Biochemist: How does an antibody grip a surface that mixes exposed hydrophobic side chains with charges and bare backbone? That is the problem at this site on a methionine–tRNA ligase from the Patescibacteria group.

The target, possibly a single domain of the enzyme: MTIKQKPNVSYDDFLKLDLRVGTIVSADDLENSNKLIKMIVDDGGDKRQIIAGIKKQYKVEDLVGKQVVFIANLEPREIAGLVSNGMILASHTGDDLPVVLIPERAVPDGSQIS

The starting antibody Fv: VH: QVQLQESGAELVRPGASVKLSCKASGYTYTYFFMNWVKQRPGQGLEWIGNIYTSNGKTNYNQKFKDKATLTVDKSSNTAYIQLSSPTSEDSAVYYCTRGDEDSQYWGQGTTLTVSA VL: DIQLTQSPALMSASPGEKVTMTCSASSSTELLYWYQQKPRSSPKPWIYLVDDLASGVPARFSGSGSGTSYSLTISSMEAEDAATYYCQQAWSPPYTFGGGTKLELK

Computed backbone of the complex, before any changes:
């Protein structure tokens, strides 16, 4: 086992994270990248652009309409010249093959996660 | 295509504050990060910092935090870097760079010479 | 701060030779770029995200690596490849550059 536990955080620190469910309402293959997909995620009140390195695992047509878990209050980041306003949560394995997290069943967009 | 037009070469005396500009045109995305990079003659590249044009939030390399001030004028889509109290160590080419879609674009560079 | 160390600082290659240069990071980075710079010109994006060639970059160039160890390879040196190559990490501010590898035609 090479995975080590991170240091403990307080419950108050966890509460600072704005984790939500949102729906991918559009997705776009980036022509000059083998890794990145550009997505618009709708949380029922806001639409935002999120850039993720999931192209080798996912096709655009398989993403549109999918509900995902994302962090809404991550500061904007520059990724390959694009602005990403949040991050979709995914599992990672030793093969570096990310798998997005989805709600076990459909829930309203904007549902908070705790 | 994105074009970044930087202001012309500057020759200043030590201590005389200077402000360089970088105007973006031809872009698809209105809000972006504008980055600034320093290169002294015969030297490598140093990242100075960036500014997000939507809200003016800056990130600075700590080395430059007391030297450089980044601002943006949203109405003209122009980014600025102001250098306080220049010394000969500030003599360099200053590049602006931003992304648009899946590409990164660099300005032509502005040469600043600080001479007594 | 993530520090990038490029090796070698200076190298020469004859036409047709395979060229490999390295970029080592002081801690793991997921966003690594390479730039080509020729004298009196601005740097040009060369390789995005470890191994994605920028538009117009010849197929003889490739990037590889993960974690803290990255490489740029030219499968067969051409005269036009003589330049200085910089790596940059864009994972965590400050978005530092390596010191550069100057590649000369032998």
């Amino acid at each position: 086992m090479t995975i080590k536990q991170k240091p403990n955080v307080s419950y108050d620190d966890f509460l600072k994270l704005d984790l939500r469910v949102g729906t991918i309402v559009s997705a776009d293959d980036l022509e000059n990248s083998n890794k990145l997909i550009k997505m618009i995620v709708d949380d029922g009140g806001d639409k935002r652009q999120i850039i993720a390195g999931i192209k080798k695992q996912y096709k655009v047509e398989d993403l549109v309409g999918k509900q995902v878990v994302f962090i809404a209050n991550l500061e904007p980041r520059e990724i390959a010249g694009l602005v990403s306003n949040g991050m979709i949560l995914a599992s990672h394995t030793g093969d570096d093959l990310p798998v997005v997290l989805i709600p076990e069943r459909a829930v309203p967009d904007g549902s908070q996660i705790s | 295509q994105v074009q970044l037009q930087e202001s012309g070469a500057e020759l200043v005396r030590p201590g005389a504050s200077v402000k360089l500009s970088c105007k973006a045109s031809g872009y698809t995305y209105t809000y972006f990060f504008m980055n600034w990079v320093k290169q002294r003659p015969g030297q490598g590249l140093e990242w100075i910092g960036n500014i997000y044009t939507s809200n003016g939030k800056t990130n600075y390399n700590q080395k430059f935090k007391d030297k450089a001030t980044l601002t943006v004028d949203k109405s003209s889509n122009t980014a600025y870097i102001q250098l306080s109290s220049p010394t000969s160590e500030d003599s360099a080419v200053y590049y602006c760079t931003r992304g648009d879609e899946d590409s990164q674009y660099w300005g032509q560079g502005t040469t600043l010479t600080v001479s007594a | 701060d993530i520090q990038l160390t490029q090796s070698p600082a200076l190298m020469s290659a004859s036409p047709g030779e395979k060229v490999t240069m390295t970029c080592s990071a002081s801690s793991s980075t997921e966003l690594l770029y390479w730039y080509q710079q020729k004298p009196r010109s601005s740097p040009k994006p060369w390789i995005y995200l470890v191994d994605d060639l920028a538009s117009g970059v010849p197929a003889r160039f490739s990037g590889s690596g993960s974690g803290t160890s990255y490489s740029l390879t030219i499968s067969s040196m051409e005269a036009e490849d003589a330049a200085t190559y910089y790596c940059q990490q864009a994972w965590s501010p400050p978005y530092t550059f390596g010191g550069g590898t100057k590649l000369e035609l032998k």

Structural biologist: It has to cover the greasy parts while replacing the hydrogen bonds that polar groups lose from water. Every structure and outcome here is a computational estimate, and none has been measured. Numbering runs sequentially along each chain rather than by an antibody scheme. Antibody residues carry VH or VL, and all others are the target's.

Biochemist: The first mutant takes VH Tyr52 to Ala and VL Leu49 to Ile. What happens?

Structural biologist: VH Tyr52, in CDR-H2, rests against Pro76 and Val83. VL Leu49, in CDR-L2, meets Leu36 and hydrogen-bonds to Lys35 through its backbone. The mutant ranks far lower. It cannot be placed reliably on the target, so there are no contacts to read, though alanine may leave a hydrophobic patch uncovered.

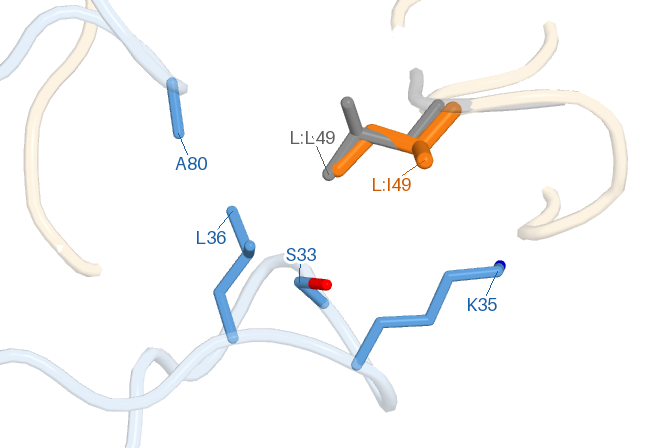
VL Leu49 to Ile near Lys35 and Leu36, with the old side chain gray, the new one orange and target residues blue. Throughout, dashed lines are the polar contacts of just the one model drawn; a bond that most other predictions lack is treated as absent in the text.

Biochemist: What about VH Tyr52 to Leu with VH Gln104 to Ile?

Structural biologist: The tyrosine covers Pro76 and Val83, while VH Gln104, in CDR-H3, has no lasting partner. Predicted binding is much stronger, and this becomes the current lead. Leucine keeps the tyrosine's contacts, isoleucine reaches Ala80, and VH Tyr31 settles against Val83. A better nonpolar fit is the likely reason, though the swaps share the credit.

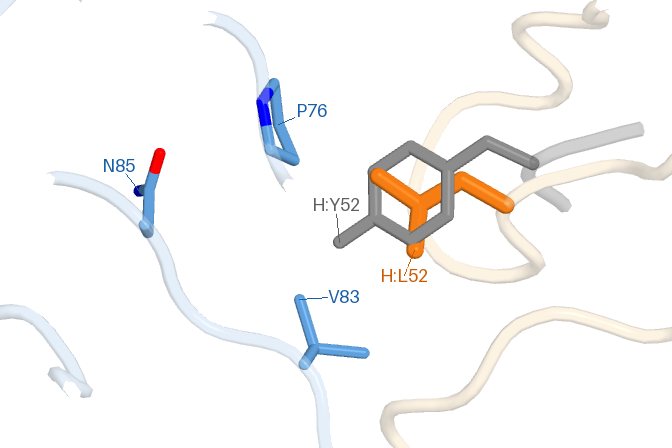
VH Tyr52 to Leu beside Pro76 and Val83.

Biochemist: On that lead, VH Leu52 to Asp and VH Asp102 to Leu?

Structural biologist: VH Leu52 lies on Pro76 and Val83. VH Asp102, in CDR-H3, touches Leu30 and hydrogen-bonds to Asn32. This ranks far below the current lead. The new leucine adds contact with Leu82 and a backbone bond to Ala80, but the new aspartate loses its patch, and VH Asn35 loses its bond to Glu78. A charge probably suits proline and valine poorly.

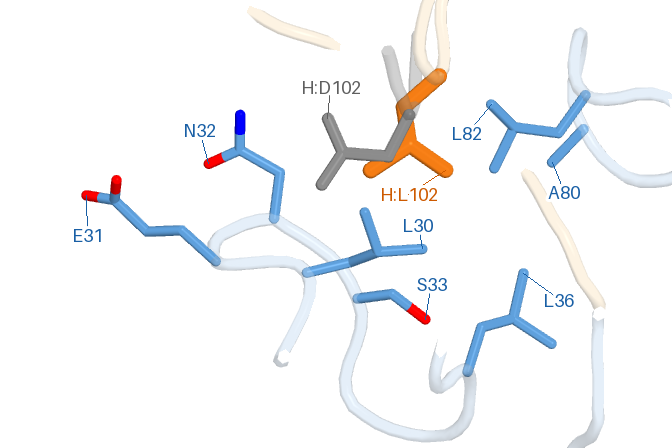
VH Asp102 to Leu among Leu30, Asn32, Ala80 and Leu82.

Biochemist: And VH Ile104 to Leu with VL Tyr33 to His?

Structural biologist: Both address Ala80, the isoleucine by nonpolar contact and the CDR-L1 tyrosine by a hydrogen bond to its backbone. The pair is predicted to bind much worse. Leucine only grazes Gly81, and histidine, perhaps too short, finds no regular partner. Losing both holds on Ala80 may explain it.

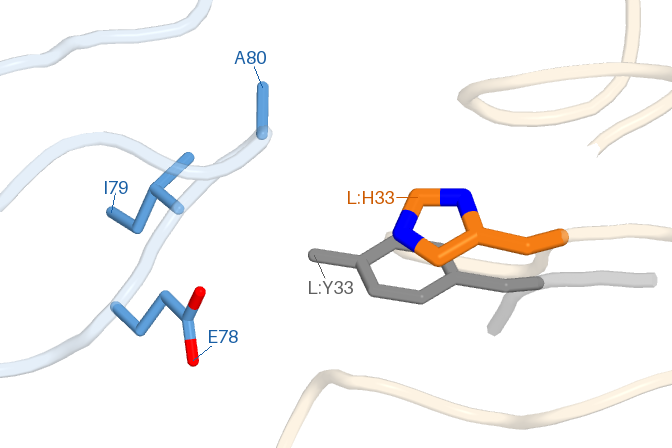
VL Tyr33 to His near Glu78, Ile79 and Ala80.

Biochemist: How do VH Ser103 to Ile and VL Ala90 to Val fare?

Structural biologist: The serine brushes Asn32 and Ala80, and the alanine, in CDR-L3, brushes Arg77 and Glu78. The mutant ranks lower. Neither larger side chain gains a firm contact, and VH Ile104 leaves Ala80, so the added branches may disturb their neighbors.

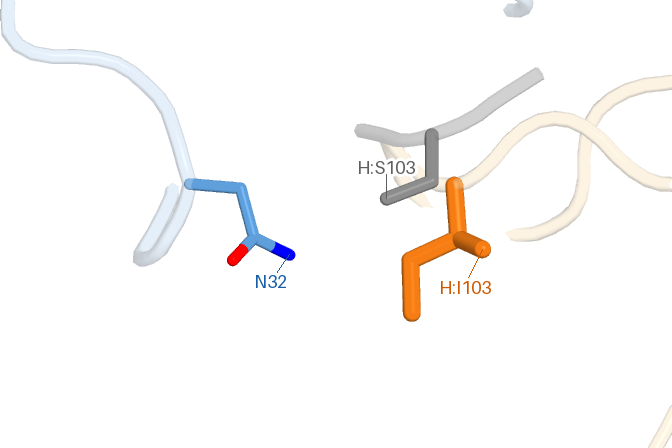
VH Ser103 to Ile near Asn32.

Biochemist: Suppose we take VH Tyr31 to Phe and VH Asp100 to Arg?

Structural biologist: VH Tyr31, in CDR-H1, leans on Val83, and VH Asp100 just skims Gly81. Predicted binding is far weaker. Phenylalanine keeps Val83 and adds Asn85, while arginine still only skims Gly81. Elsewhere, VH Tyr29 loses Lys38 and Leu82, and VH Ile104 loses Ala80. The charge reversal may unsettle CDR-H3, but it isn't isolated.

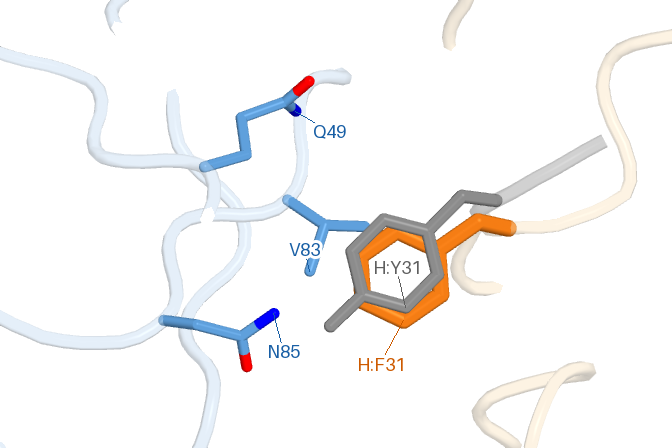
VH Tyr31 to Phe near Gln49, Val83 and Asn85.

Biochemist: What comes of VL Leu31 to Arg with VL Asp52 to Asn?

Structural biologist: The CDR-L1 leucine sits against Ile79. The CDR-L2 aspartate hydrogen-bonds to Asn34 and lies along Lys35. This mutant ranks much lower, with no trustworthy model of the complex. I can only infer that a charge beside Ile79, or one less acid near Lys35, is unwelcome.

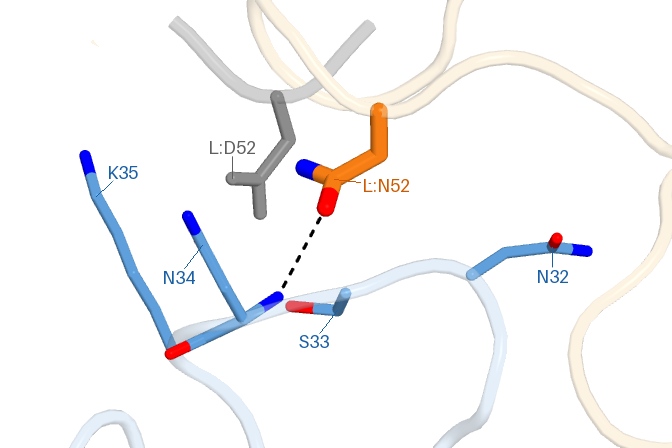
VL Asp52 to Asn near Asn34 and Lys35.

Biochemist: Take VH Tyr29 to Phe and VH Ser103 to Arg.

Structural biologist: VH Tyr29, in CDR-H1, hydrogen-bonds to Lys38 and touches Leu82, while the serine lightly meets Asn32 and Ala80. The antibody is predicted to bind far worse. Its position shifts, neither new residue engages the target, and VH Tyr31 slips off Val83. The rearrangement may matter more than any single lost bond.

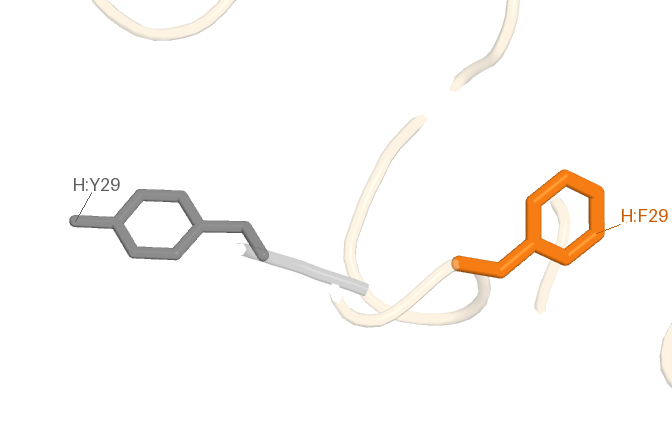
VH Tyr29 to Phe, with the old binder laid onto the new pose and no target residue close enough to draw.

Biochemist: And VH Tyr31 to Leu alongside VH Asp102 to Val?

Structural biologist: The tyrosine contacts Val83, and the aspartate touches Leu30 and bonds to Asn32. The ranking is essentially unchanged, so the current lead stays. Leucine still covers Val83, and valine trades Asn32 for Leu82 while keeping Leu30. Nonpolar contact seems able to offset those hydrogen bonds.

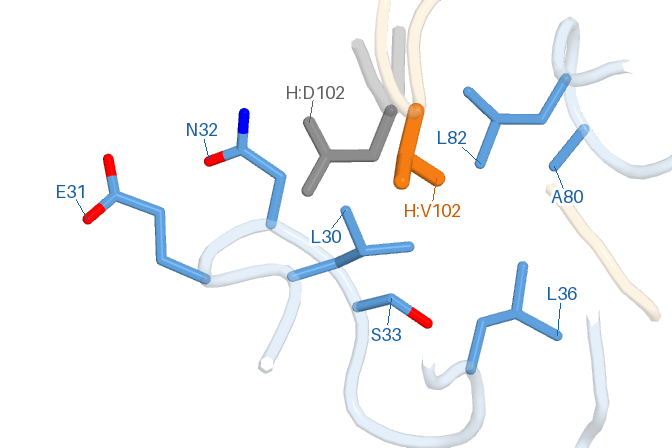
VH Asp102 to Val among Leu30, Asn32 and Leu82.

Biochemist: What of VH Phe32 to Tyr and VL Leu49 to Phe?

Structural biologist: VH Phe32 hardly reaches Val83. VL Leu49 lies against Lys35 and Leu36, with its backbone bonded to Lys35. Predicted binding comes out much weaker. The tyrosine stays marginal, and the new phenylalanine keeps the bond and Leu36 while spreading to Ser33 and Ala80. VH Ile104 loses Ala80, so the ring may compete for space there.

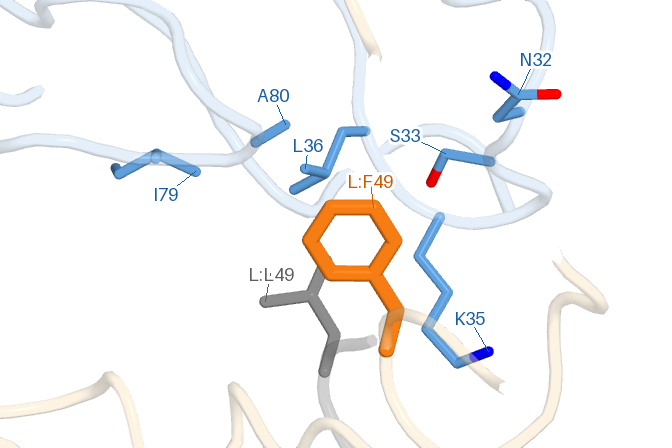
VL Leu49 to Phe among Ser33, Lys35, Leu36 and Ala80.

Biochemist: How about VL Leu31 to Val with VL Asp51 to Tyr?

Structural biologist: The leucine touches Ile79, and VL Asp51, in CDR-L2, forms a salt bridge with Lys35. They give a mutant that ranks far lower. The antibody moves, valine meets Ala80 instead, and tyrosine meets Asn34. VH Glu101 gains a salt bridge with Lys38, but that apparently cannot repay the lost contacts.

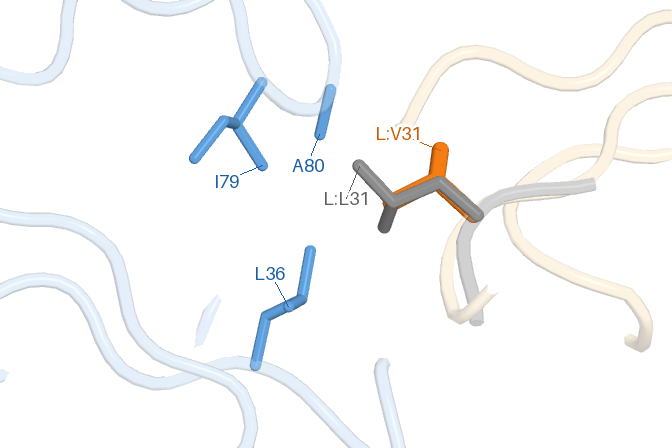
VL Leu31 to Val near Ile79 and Ala80, with the old binder laid onto the new pose.

Biochemist: Then VH Leu52 to Met and VL Asp52 to Gly?

Structural biologist: The leucine spans Pro76 and Val83, and the aspartate holds Asn34 and flanks Lys35. This is predicted to bind much worse. Methionine keeps only Val83, glycine merely brushes Asn32 and Asn34, and the backbone bond from VL Leu49 to Lys35 disappears. Both patches seem to loosen at once.

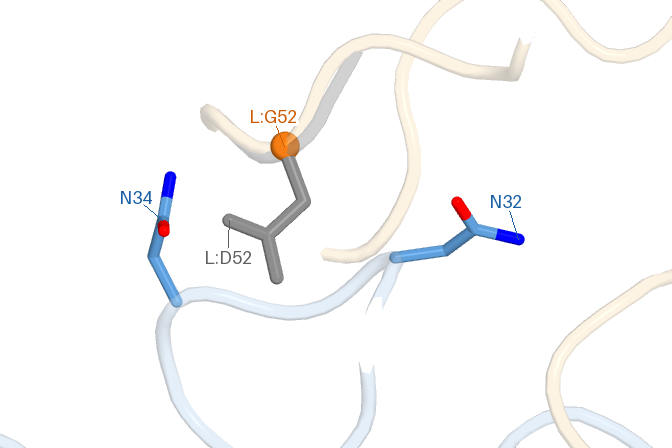
VL Asp52 to Gly near Asn32 and Asn34, with the old binder laid onto the new pose.

Biochemist: What if VH Ser103 to Arg comes with VH Ile104 to Tyr?

Structural biologist: The serine is in faint contact with Asn32 and Ala80, and the isoleucine rests on Ala80. The mutant ranks about level with the current lead, which is kept. Arginine lies against Asn32, while tyrosine covers Glu78, Ala80 and Gly81 and bonds to the Gly81 backbone. Losses at VH Asp102 and VL Asp52 may cancel those gains. So this arginine is tolerated in some company.

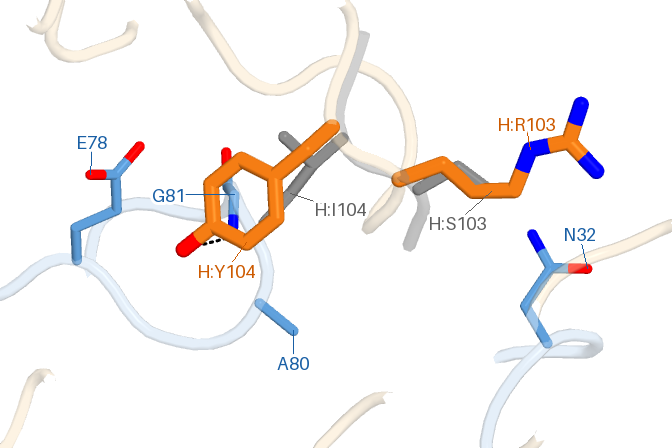
VH Ser103 to Arg and VH Ile104 to Tyr near Asn32, Glu78, Ala80 and Gly81.

Biochemist: And VH Asp102 to Asn with VL Trp91 to Glu?

Structural biologist: The aspartate engages Leu30 and Asn32. VL Trp91, in CDR-L3, lies against Arg77 and bonds to it through the backbone. Predicted binding is stronger, making this the current lead, with both swaps added to VH Leu52 and VH Ile104. Glutamate keeps the backbone bond and adds a salt bridge with Arg77, while asparagine's backbone bonds to Asn32. VH Ile104 also reaches Gly81. Charge pairing is a plausible cause, though neither swap appears alone.

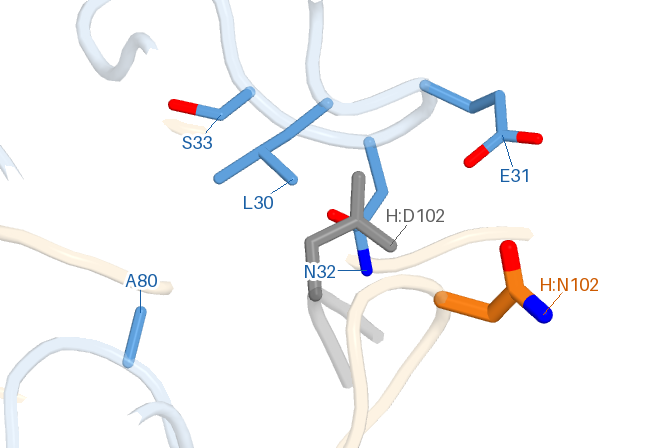
VH Asp102 to Asn near Leu30 and Asn32.

Biochemist: From there, VH Leu52 back to Tyr, with VH Ser54 to Arg?

Structural biologist: The leucine covers Pro76 and Val83, and the CDR-H2 serine has no consistent partner. The mutant ranks lower. Tyrosine touches the same residues and arginine finds nothing, but VH Tyr31 loses Val83. That mirrors the earlier gain with leucine, suggesting the smaller side chain leaves room for VH Tyr31.

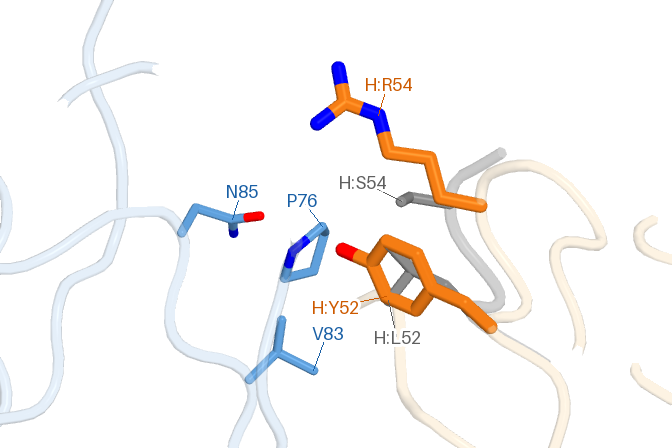
VH Leu52 to Tyr and VH Ser54 to Arg near Pro76, Val83 and Asn85.

Biochemist: What do VH Tyr31 to Asn and VH Asp100 to His do?

Structural biologist: The tyrosine now rests on Gln49 and Val83, and the aspartate grazes Ala80, Gly81 and Leu82. This one is predicted to bind worse. Asparagine scarcely reaches Val83, histidine only skims Gly81, and VH Asn102 loses its bond to Asn32. Less cover for Val83 or a disturbed CDR-H3 could be responsible.

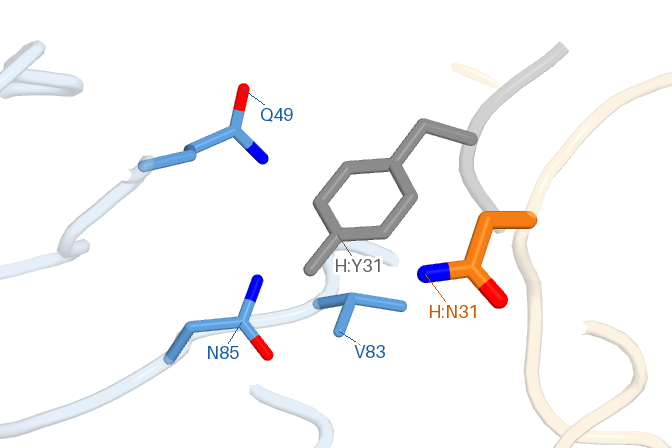
VH Tyr31 to Asn near Gln49 and Val83.

Biochemist: And VH Tyr29 to His with VL Tyr95 to Phe?

Structural biologist: In the current lead, VH Tyr29 only brushes Lys38, and VL Tyr95, in CDR-L3, only brushes Glu78. Predicted binding is about the same, and the lead stands. Neither replacement holds the target, but there was probably little to lose.

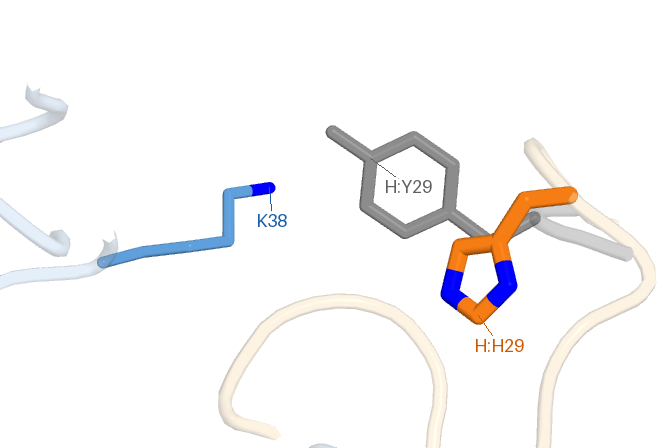
VH Tyr29 to His near Lys38.

Biochemist: Which design ranks highest overall?

Structural biologist: The one carrying VH Tyr52 to Leu, VH Asp102 to Asn, VH Gln104 to Ile and VL Trp91 to Glu. It ranks far above the start, and its interface is modelled with confidence.

Its sequence: VH: QVQLQESGAELVRPGASVKLSCKASGYTYTYFFMNWVKQRPGQGLEWIGNILTSNGKTNYNQKFKDKATLTVDKSSNTAYIQLSSPTSEDSAVYYCTRGDENSIYWGQGTTLTVSA VL: DIQLTQSPALMSASPGEKVTMTCSASSSTELLYWYQQKPRSSPKPWIYLVDDLASGVPARFSGSGSGTSYSLTISSMEAEDAATYYCQQAESPPYTFGGGTKLELK

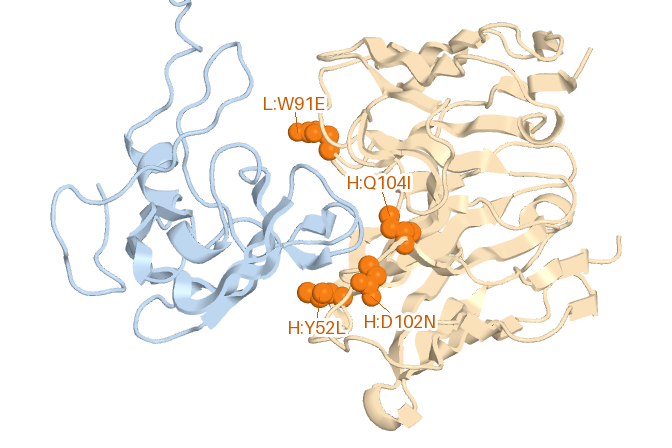
The whole final complex, with the target pale blue, the binder pale orange and side chains that differ from the start as orange spheres.

Biochemist: So what does this target want from a binder?

Structural biologist: The predictions favor nonpolar cover for the stretch from Pro76 to Val83, remembering that every swap is judged as part of a pair. That means leucine at VH 52, a hydrophobic residue such as tyrosine or leucine at VH 31, isoleucine or perhaps tyrosine at VH 104, and VL Leu31 against Ile79. VH Phe33, never varied, lies across the same stretch.

Around it they favor matched polar partners: VL Glu91 for Arg77, VH Asn35 for Glu78, VL Tyr33 for the Ala80 backbone, and VL Asp51 and VL Asp52 for Lys35 and its neighbors. VL Leu49 supplies a backbone bond and a fit against Leu36. VH 102 is more flexible, with asparagine in the top design.

They argue against a tiny or charged residue at VH 52, removing the CDR-L2 acids, reshaping VL Leu49 or replacing VH Asp100. Extra bulk is also a poor bet when its new contacts cost a neighbor its hold on Ala80 or Val83.